Designing a minibinder against a bacterial cupin

A phenylalanine on a loop of this bacterial cupin marks the binding site, flanked by a proline and a tyrosine, with aromatic and charged residues on the strands nearby. The binder is a helical protein of 82 residues. Every structure and binding effect here comes from computation, not from measurement.

Target sequence: MIEKYNIFDEIPIDKNQEIFFEIFKNEKIKIEKIVSNGQKSPENFWYEQEKSEYILLLEGFAILQFEDFEVELKKGDCLNIKAFQKHRVKFTSLDEPTIWFAVFY

Starting binder sequence: NEEEIEEMKKEIKELFSEMMNLVNEMIELTDDEELKEAYEMMYYFVVYKYRYMDDSEVEEVLEYAKAMLEYLKAAKKELEAQ

All mutations are in the binder. Each mutant is built on, and compared with, the best design so far, called the incumbent.

1. Does binding rise after K13→Q in helix 1 and Y44→L in helix 2? Result: No, it is predicted to fall. In the incumbent, K13 hydrogen-bonds to the backbone of target F20, while Y44 bonds to the backbone of target K40 and rests against target S41, P42 and F45. The mutant cannot be placed reliably on the target, and either change could be responsible.

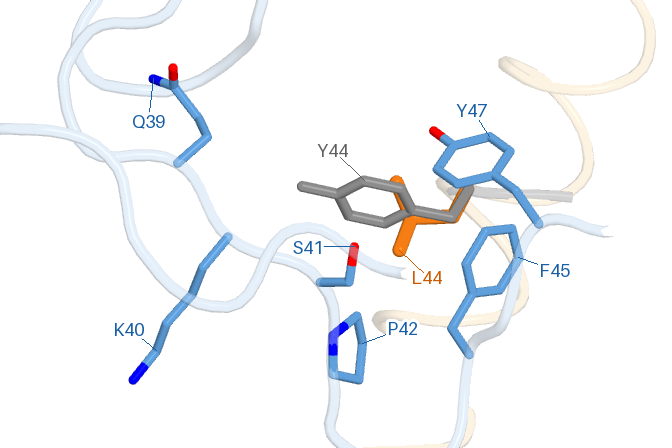
Y44→L beside target K40, P42 and F45, with the old side chain gray, the new one orange and target residues blue. These views use one predicted model apiece and draw its polar contacts as dashes; the text counts only contacts that most of the models share.

2. Is the interaction likely to be reinforced by E40→R and M41→L in helix 2? Result: No, it is likely undermined, according to the prediction. R40 leans on target P42, which E40 only grazes. However, L41 keeps just target F45, where M41 also meets P42 and N44, and binder E37 loses its hydrogen bonds to target N44. A poorer fit along this loop may explain the drop.

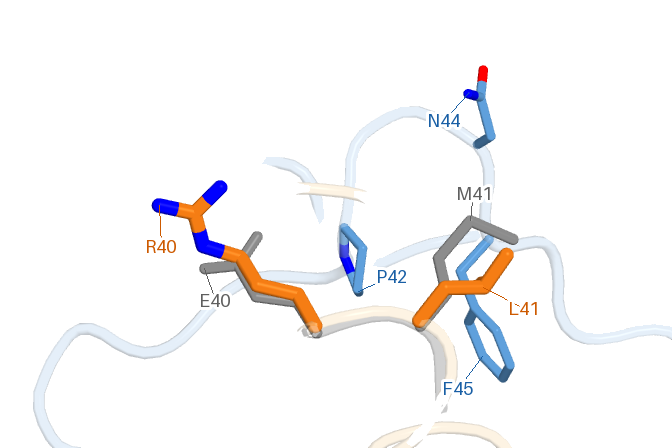
M41→L and E40→R with target P42, N44 and F45.

3. After M20→L in helix 1 and D55→W in helix 3, does the binder bind more or less avidly? Result: Far less avidly, the prediction suggests. M20 lies against target N16, and D55 forms a salt bridge with target K25 that tryptophan cannot make. No dependable complex emerges, so the two effects remain entangled.

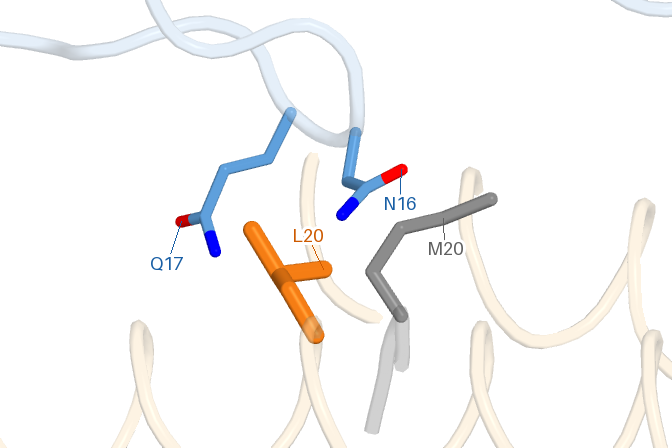
M20→L with target N16 and Q17.

4. How do F16→M in helix 1 and M41→V in helix 2 look for binding? Result: Promising; predicted binding improves. F16 only brushes target Q17, whereas flexible M16 settles against target F20. V41 keeps methionine's contacts with target P42, N44 and F45, and binder Y48 gains target Q49. The added nonpolar contact may help, though neither mutation is tested alone. Both enter the incumbent.

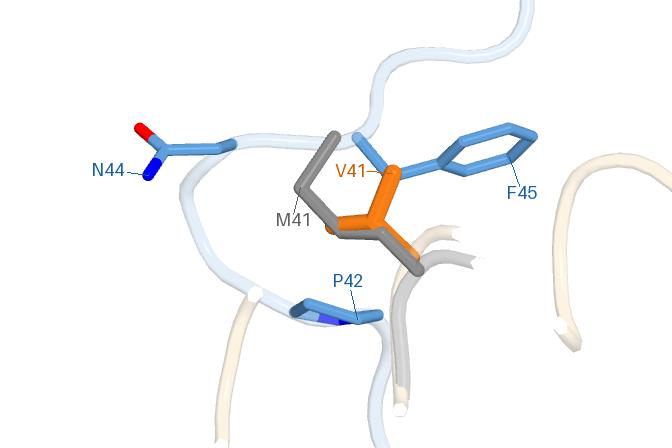
M41→V with target P42, N44 and F45.

5. Could E40→D and Y44→W in helix 2 weaken the interaction? Result: Unlikely; the pair is expected to strengthen it. W44 gives up tyrosine's hydrogen bond but spreads across target K40, S41, P42, F45 and Y47. D40 sits more closely on target P42 than E40 does. Binder Y52 gains a hydrogen bond to target E53, while V41 loses target F45. The broad indole ring plausibly suits this loop, although the credit is shared. Both mutations carry forward.

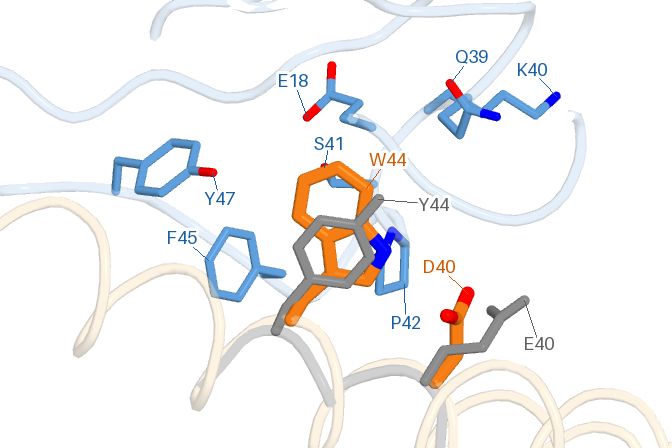
Y44→W and E40→D with target K40, S41, P42, F45 and Y47.

6. Could K13→E in helix 1 boost the binder's avidity? Result: No, it is predicted to reduce binding. Lysine hydrogen-bonds to the backbone of target F20, while glutamate finds no lasting partner. Binder R51 also stops resting against target E32. A long, positive hydrogen-bond donor seems better suited to this spot.

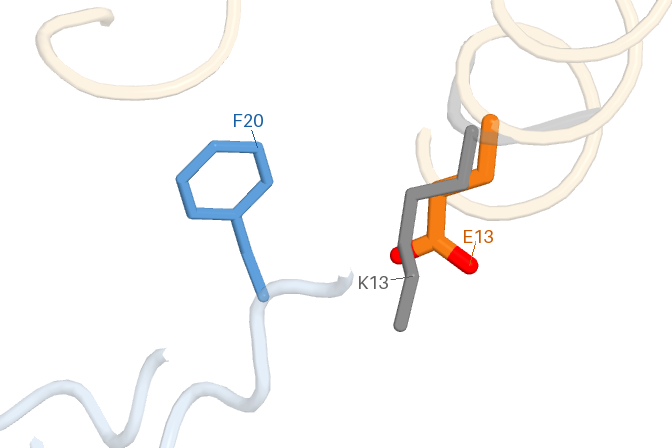
K13→E with target F20.

7. Does binding rise after M20→Q in helix 1 and W44→N in helix 2? Result: No, it falls sharply in the prediction. Q20 keeps target N16 and adds Q17, but small N44 retains only target P42 and F45. Binder Y43 and Y48 lose hydrogen bonds to target Q17 and the E48 backbone, respectively, although binder D54 gains a salt bridge with target K51. Reduced coverage of the loop is a plausible cause.

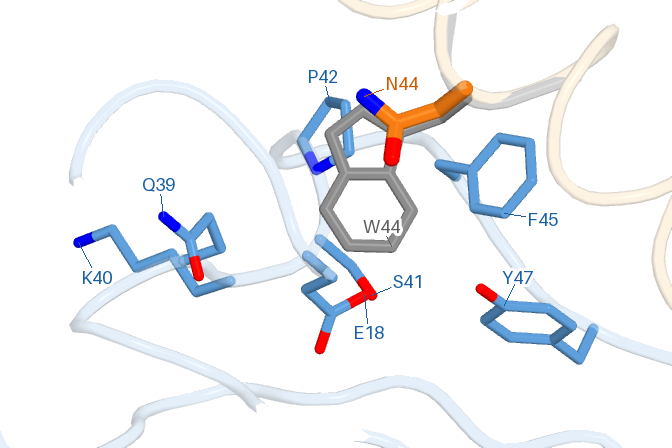
W44→N with target K40, S41, P42, F45 and Y47.

8. Is the interaction likely to be reinforced by R51→H in helix 2? Result: No, it is expected to be severely undermined. R51 forms salt bridges with target E32 and E53, hydrogen-bonds to target Y47 and lies against target F20, while its backbone bonds to target K30. The mutant has no trustworthy placement. Histidine, shorter and mostly neutral, probably cannot serve this acidic pair.

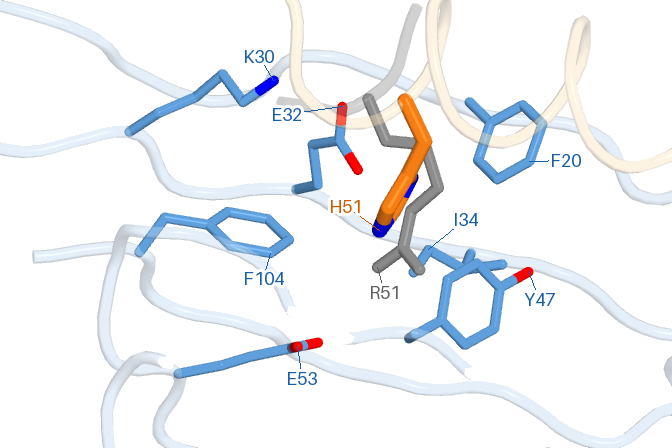
R51→H with target F20, E32, Y47 and E53.

9. After Y48→F and R51→D in helix 2, does the binder bind more or less avidly? Result: Much less avidly, it is predicted. Phenylalanine lacks the hydroxyl of Y48, which hydrogen-bonds to the backbone of target E48 and Q49. Aspartate brings negative charge where R51 pairs with target glutamates. Repulsion is a reasonable suspect, but the mutant's position is too uncertain to confirm it.

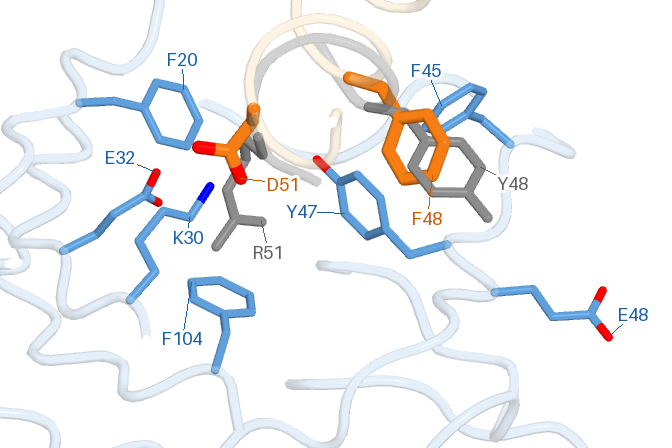
R51→D and Y48→F with target E32, F45, Y47 and E48.

10. How do Y43→F and R51→K in helix 2 look for binding? Result: Very poor; predicted binding deteriorates greatly, with no reliable bound arrangement. F43 cannot make tyrosine's hydrogen bond to target Q17. Lysine keeps the charge but lacks arginine's flat, branched tip, which may be needed to engage target E32 and E53 together. Either loss could matter.

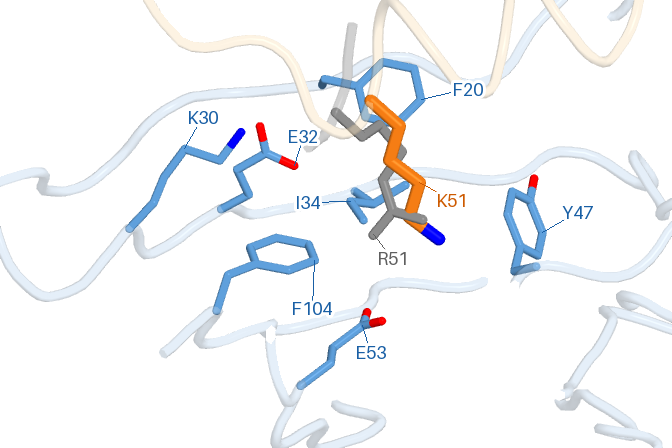
R51→K with target F20, E32, Y47 and E53.

11. Could D40→F and Y43→W in helix 2 weaken the interaction? Result: Yes, they are predicted to weaken it greatly. D40 rests on target P42, and Y43 hydrogen-bonds to target Q17. Bulkier rings might crowd these loops, but no credible complex is available to show that.

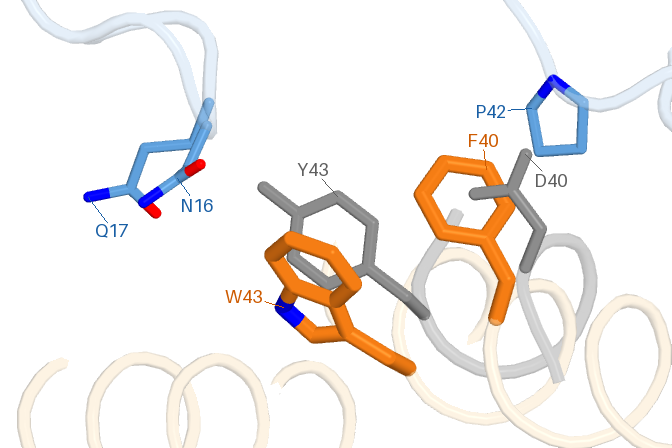
Y43→W and D40→F with target N16, Q17 and P42.

12. Could Y48→G in helix 2 boost the binder's avidity? Result: Yes, it is predicted to boost binding. Y48 contacts target F45, Y47 and Q49 and bonds to the loop's backbone, whereas glycine only skims Y47 and Q49. Binder R51 now lies against target Y47 and F104, and D54 pairs with target K51. Hydrogen bonds from R51 to target Y47 and from Y52 to target Q49 disappear. Removing the ring may let its neighbors seat better. G48 joins the incumbent.

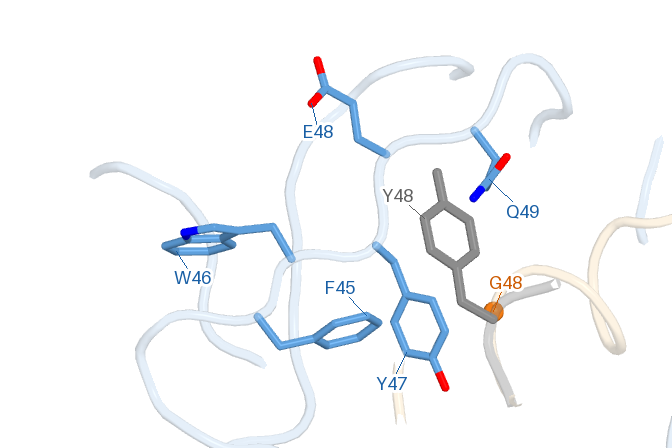
Y48→G with target F45, Y47, E48 and Q49.

13. Does binding rise after Y71→K in helix 3? Result: No, predicted binding falls steeply, and the mutant cannot be positioned with confidence. Y71 has no persistent contact with the target, so the interface offers no explanation. The ring may support the binder's own fold.

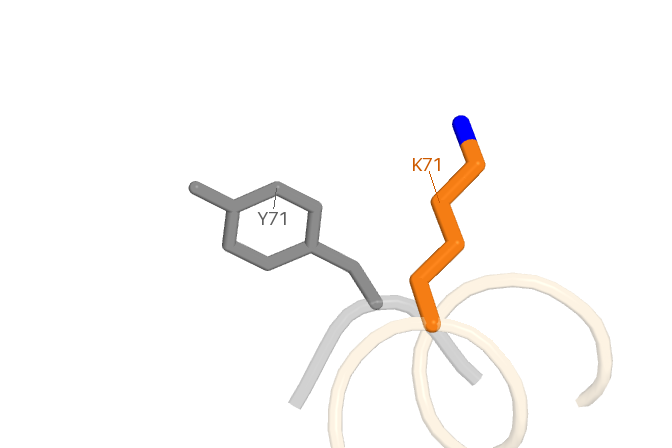
Y71→K laid onto the earlier design's pose, with no target residue near enough to draw.

14. Is the interaction likely to be reinforced by R51→E in helix 2? Result: No, the modelled interaction is badly undermined. R51 bridges target E32 and E53 amid target F20, Y47 and F104. No convincing complex forms with glutamate, which would presumably repel both acids. Like histidine, it shows that changing this position alone is very costly in the prediction.

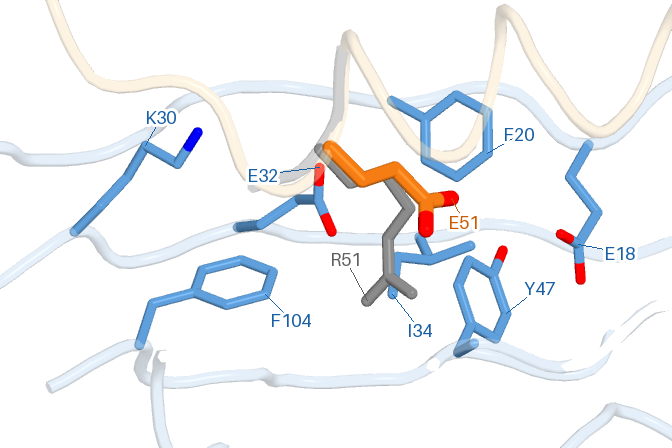
R51→E laid onto the earlier design's pose, with target F20, E32, Y47 and F104.

15. After I27→M in helix 1 and Y39→H in helix 2, does the binder bind more or less avidly? Result: Far less avidly, as modelled. Neither position steadily touches the target before or after, yet K13 loses its hydrogen bond to target F20. Altered packing between the helices could be responsible; the contacts alone do not account for so large a drop.

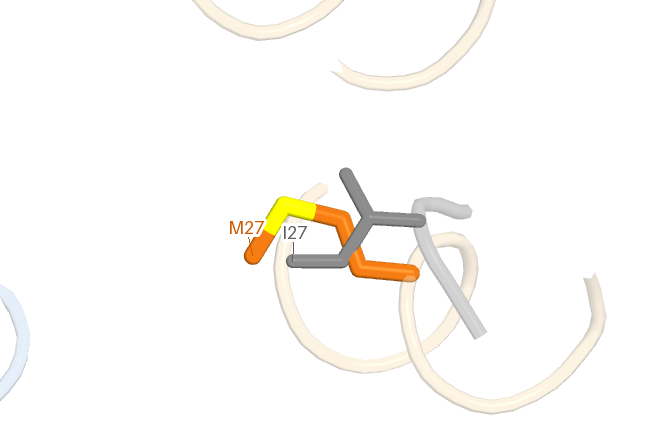
I27→M, with no target residue near enough to draw.

16. How does S17→D in helix 1 look for binding? Result: Very poor; computed binding deteriorates markedly. Aspartate preserves serine's hydrogen bond to target Q17 but places a negative charge near target D14. Repulsion probably outweighs the retained bond.

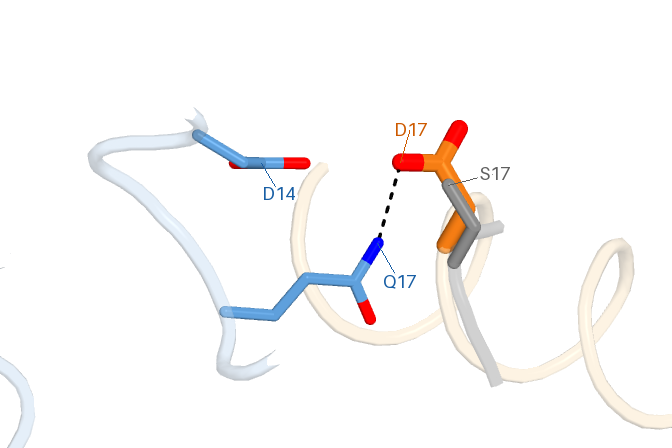
S17→D with target D14 and Q17.

17. Could E37→K and V41→T in helix 2 weaken the interaction? Result: Unlikely; it is expected to stay similar. K37 still touches target N44 but loses glutamate's hydrogen bonds to it and the contact with target P42. T41 trades valine's packing against those residues for a hydrogen bond to N44, which may compensate. The incumbent stays.

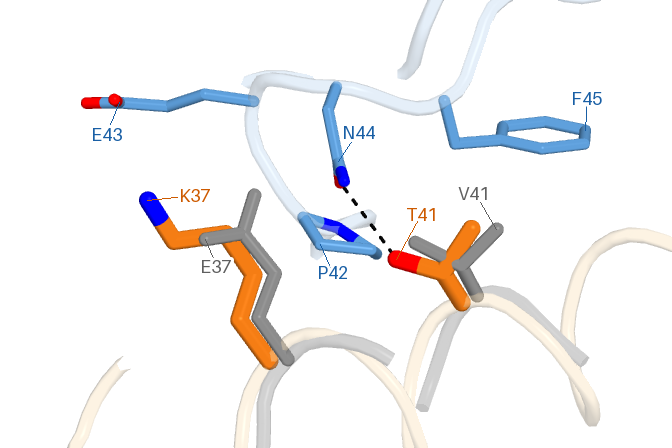
E37→K and V41→T with target P42 and N44.

18. Could W44→F in helix 2 and D55→Q in helix 3 boost the binder's avidity? Result: No, they are expected to reduce binding greatly. Phenylalanine offers less surface than W44 spreads over the target loop, and neutral glutamine cannot keep the salt bridge to target K25. The mutant's placement is unresolved, and neither change can be singled out.

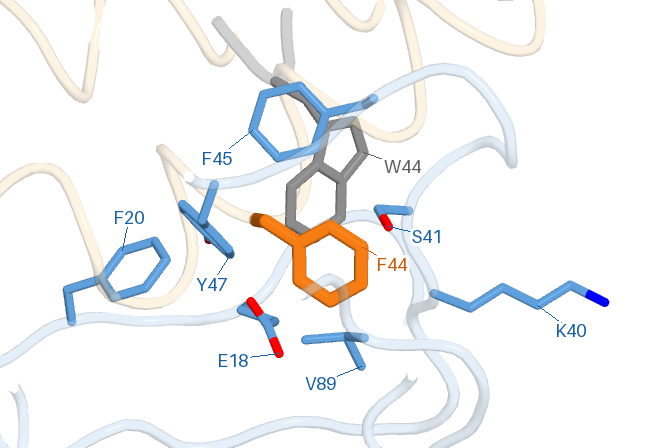
W44→F laid onto the earlier design's pose, with target K40, S41, F45 and Y47.

19. Does binding rise after F45→E in helix 2? Result: No, it stays flat in the prediction. Glutamate still lies against target F45, as the binder's phenylalanine does, and binder Y52 gains a hydrogen bond to target H87. An aromatic ring appears dispensable here. The incumbent is unchanged.

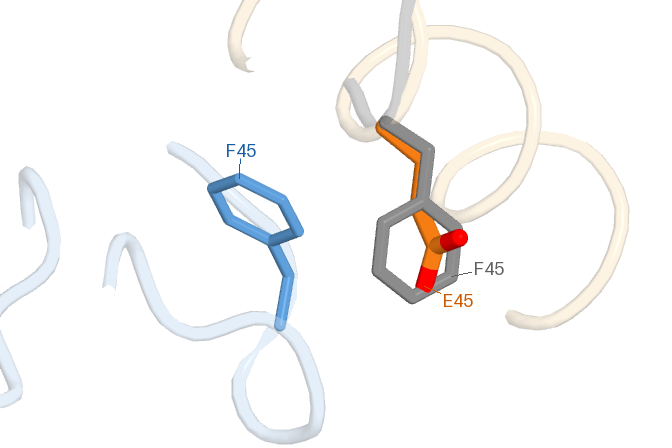
Binder F45→E with target F45.

The best design overall is mutant 12, which carries F16→M, E40→D, M41→V, Y44→W and Y48→G. It is predicted to bind far better than the start, with a confidently modelled interface.

Final binder sequence: NEEEIEEMKKEIKELMSEMMNLVNEMIELTDDEELKEAYDVMYWFVVGKYRYMDDSEVEEVLEYAKAMLEYLKAAKKELEAQ

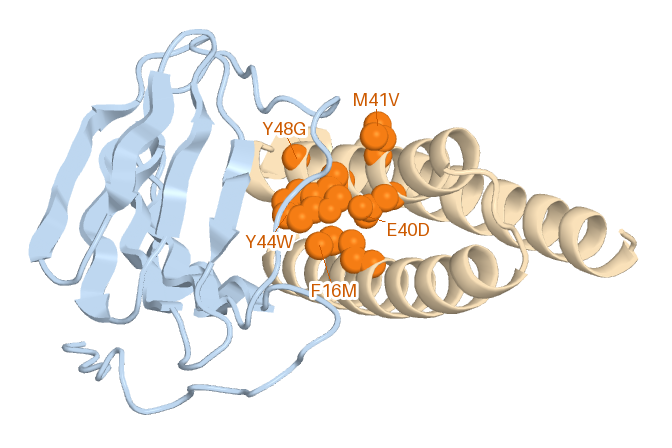
The final complex, with the target pale blue, the binder pale orange and side chains that differ from the start as orange spheres.

What does this target want from a binder? The predictions favor arginine at binder position 51, pairing with target E32 and E53 among aromatic side chains; every mutant replacing it fares far worse. They also favor a broad ring at 44, with tryptophan covering the target's P42 and F45 loop, and glycine over tyrosine at 48. On helix 1, they prefer lysine at 13 and neutral serine at 17 to acidic replacements.

Support for W44, M16, M20, D40, V41, Y43 and D55 comes only from paired mutations, but their contacts suggest keeping nonpolar packing at 16, 20 and 41, a compact side chain at 40, a hydrogen-bonding group at 43 and an acid facing target K25 at 55. Position 45 tolerates glutamate, and 37 and 41 tolerate a joint change. The predictions argue against negative charge at 13, 17 or 51, and against assuming that residues away from the target, such as Y71 or the I27 and Y39 pair, are free to change.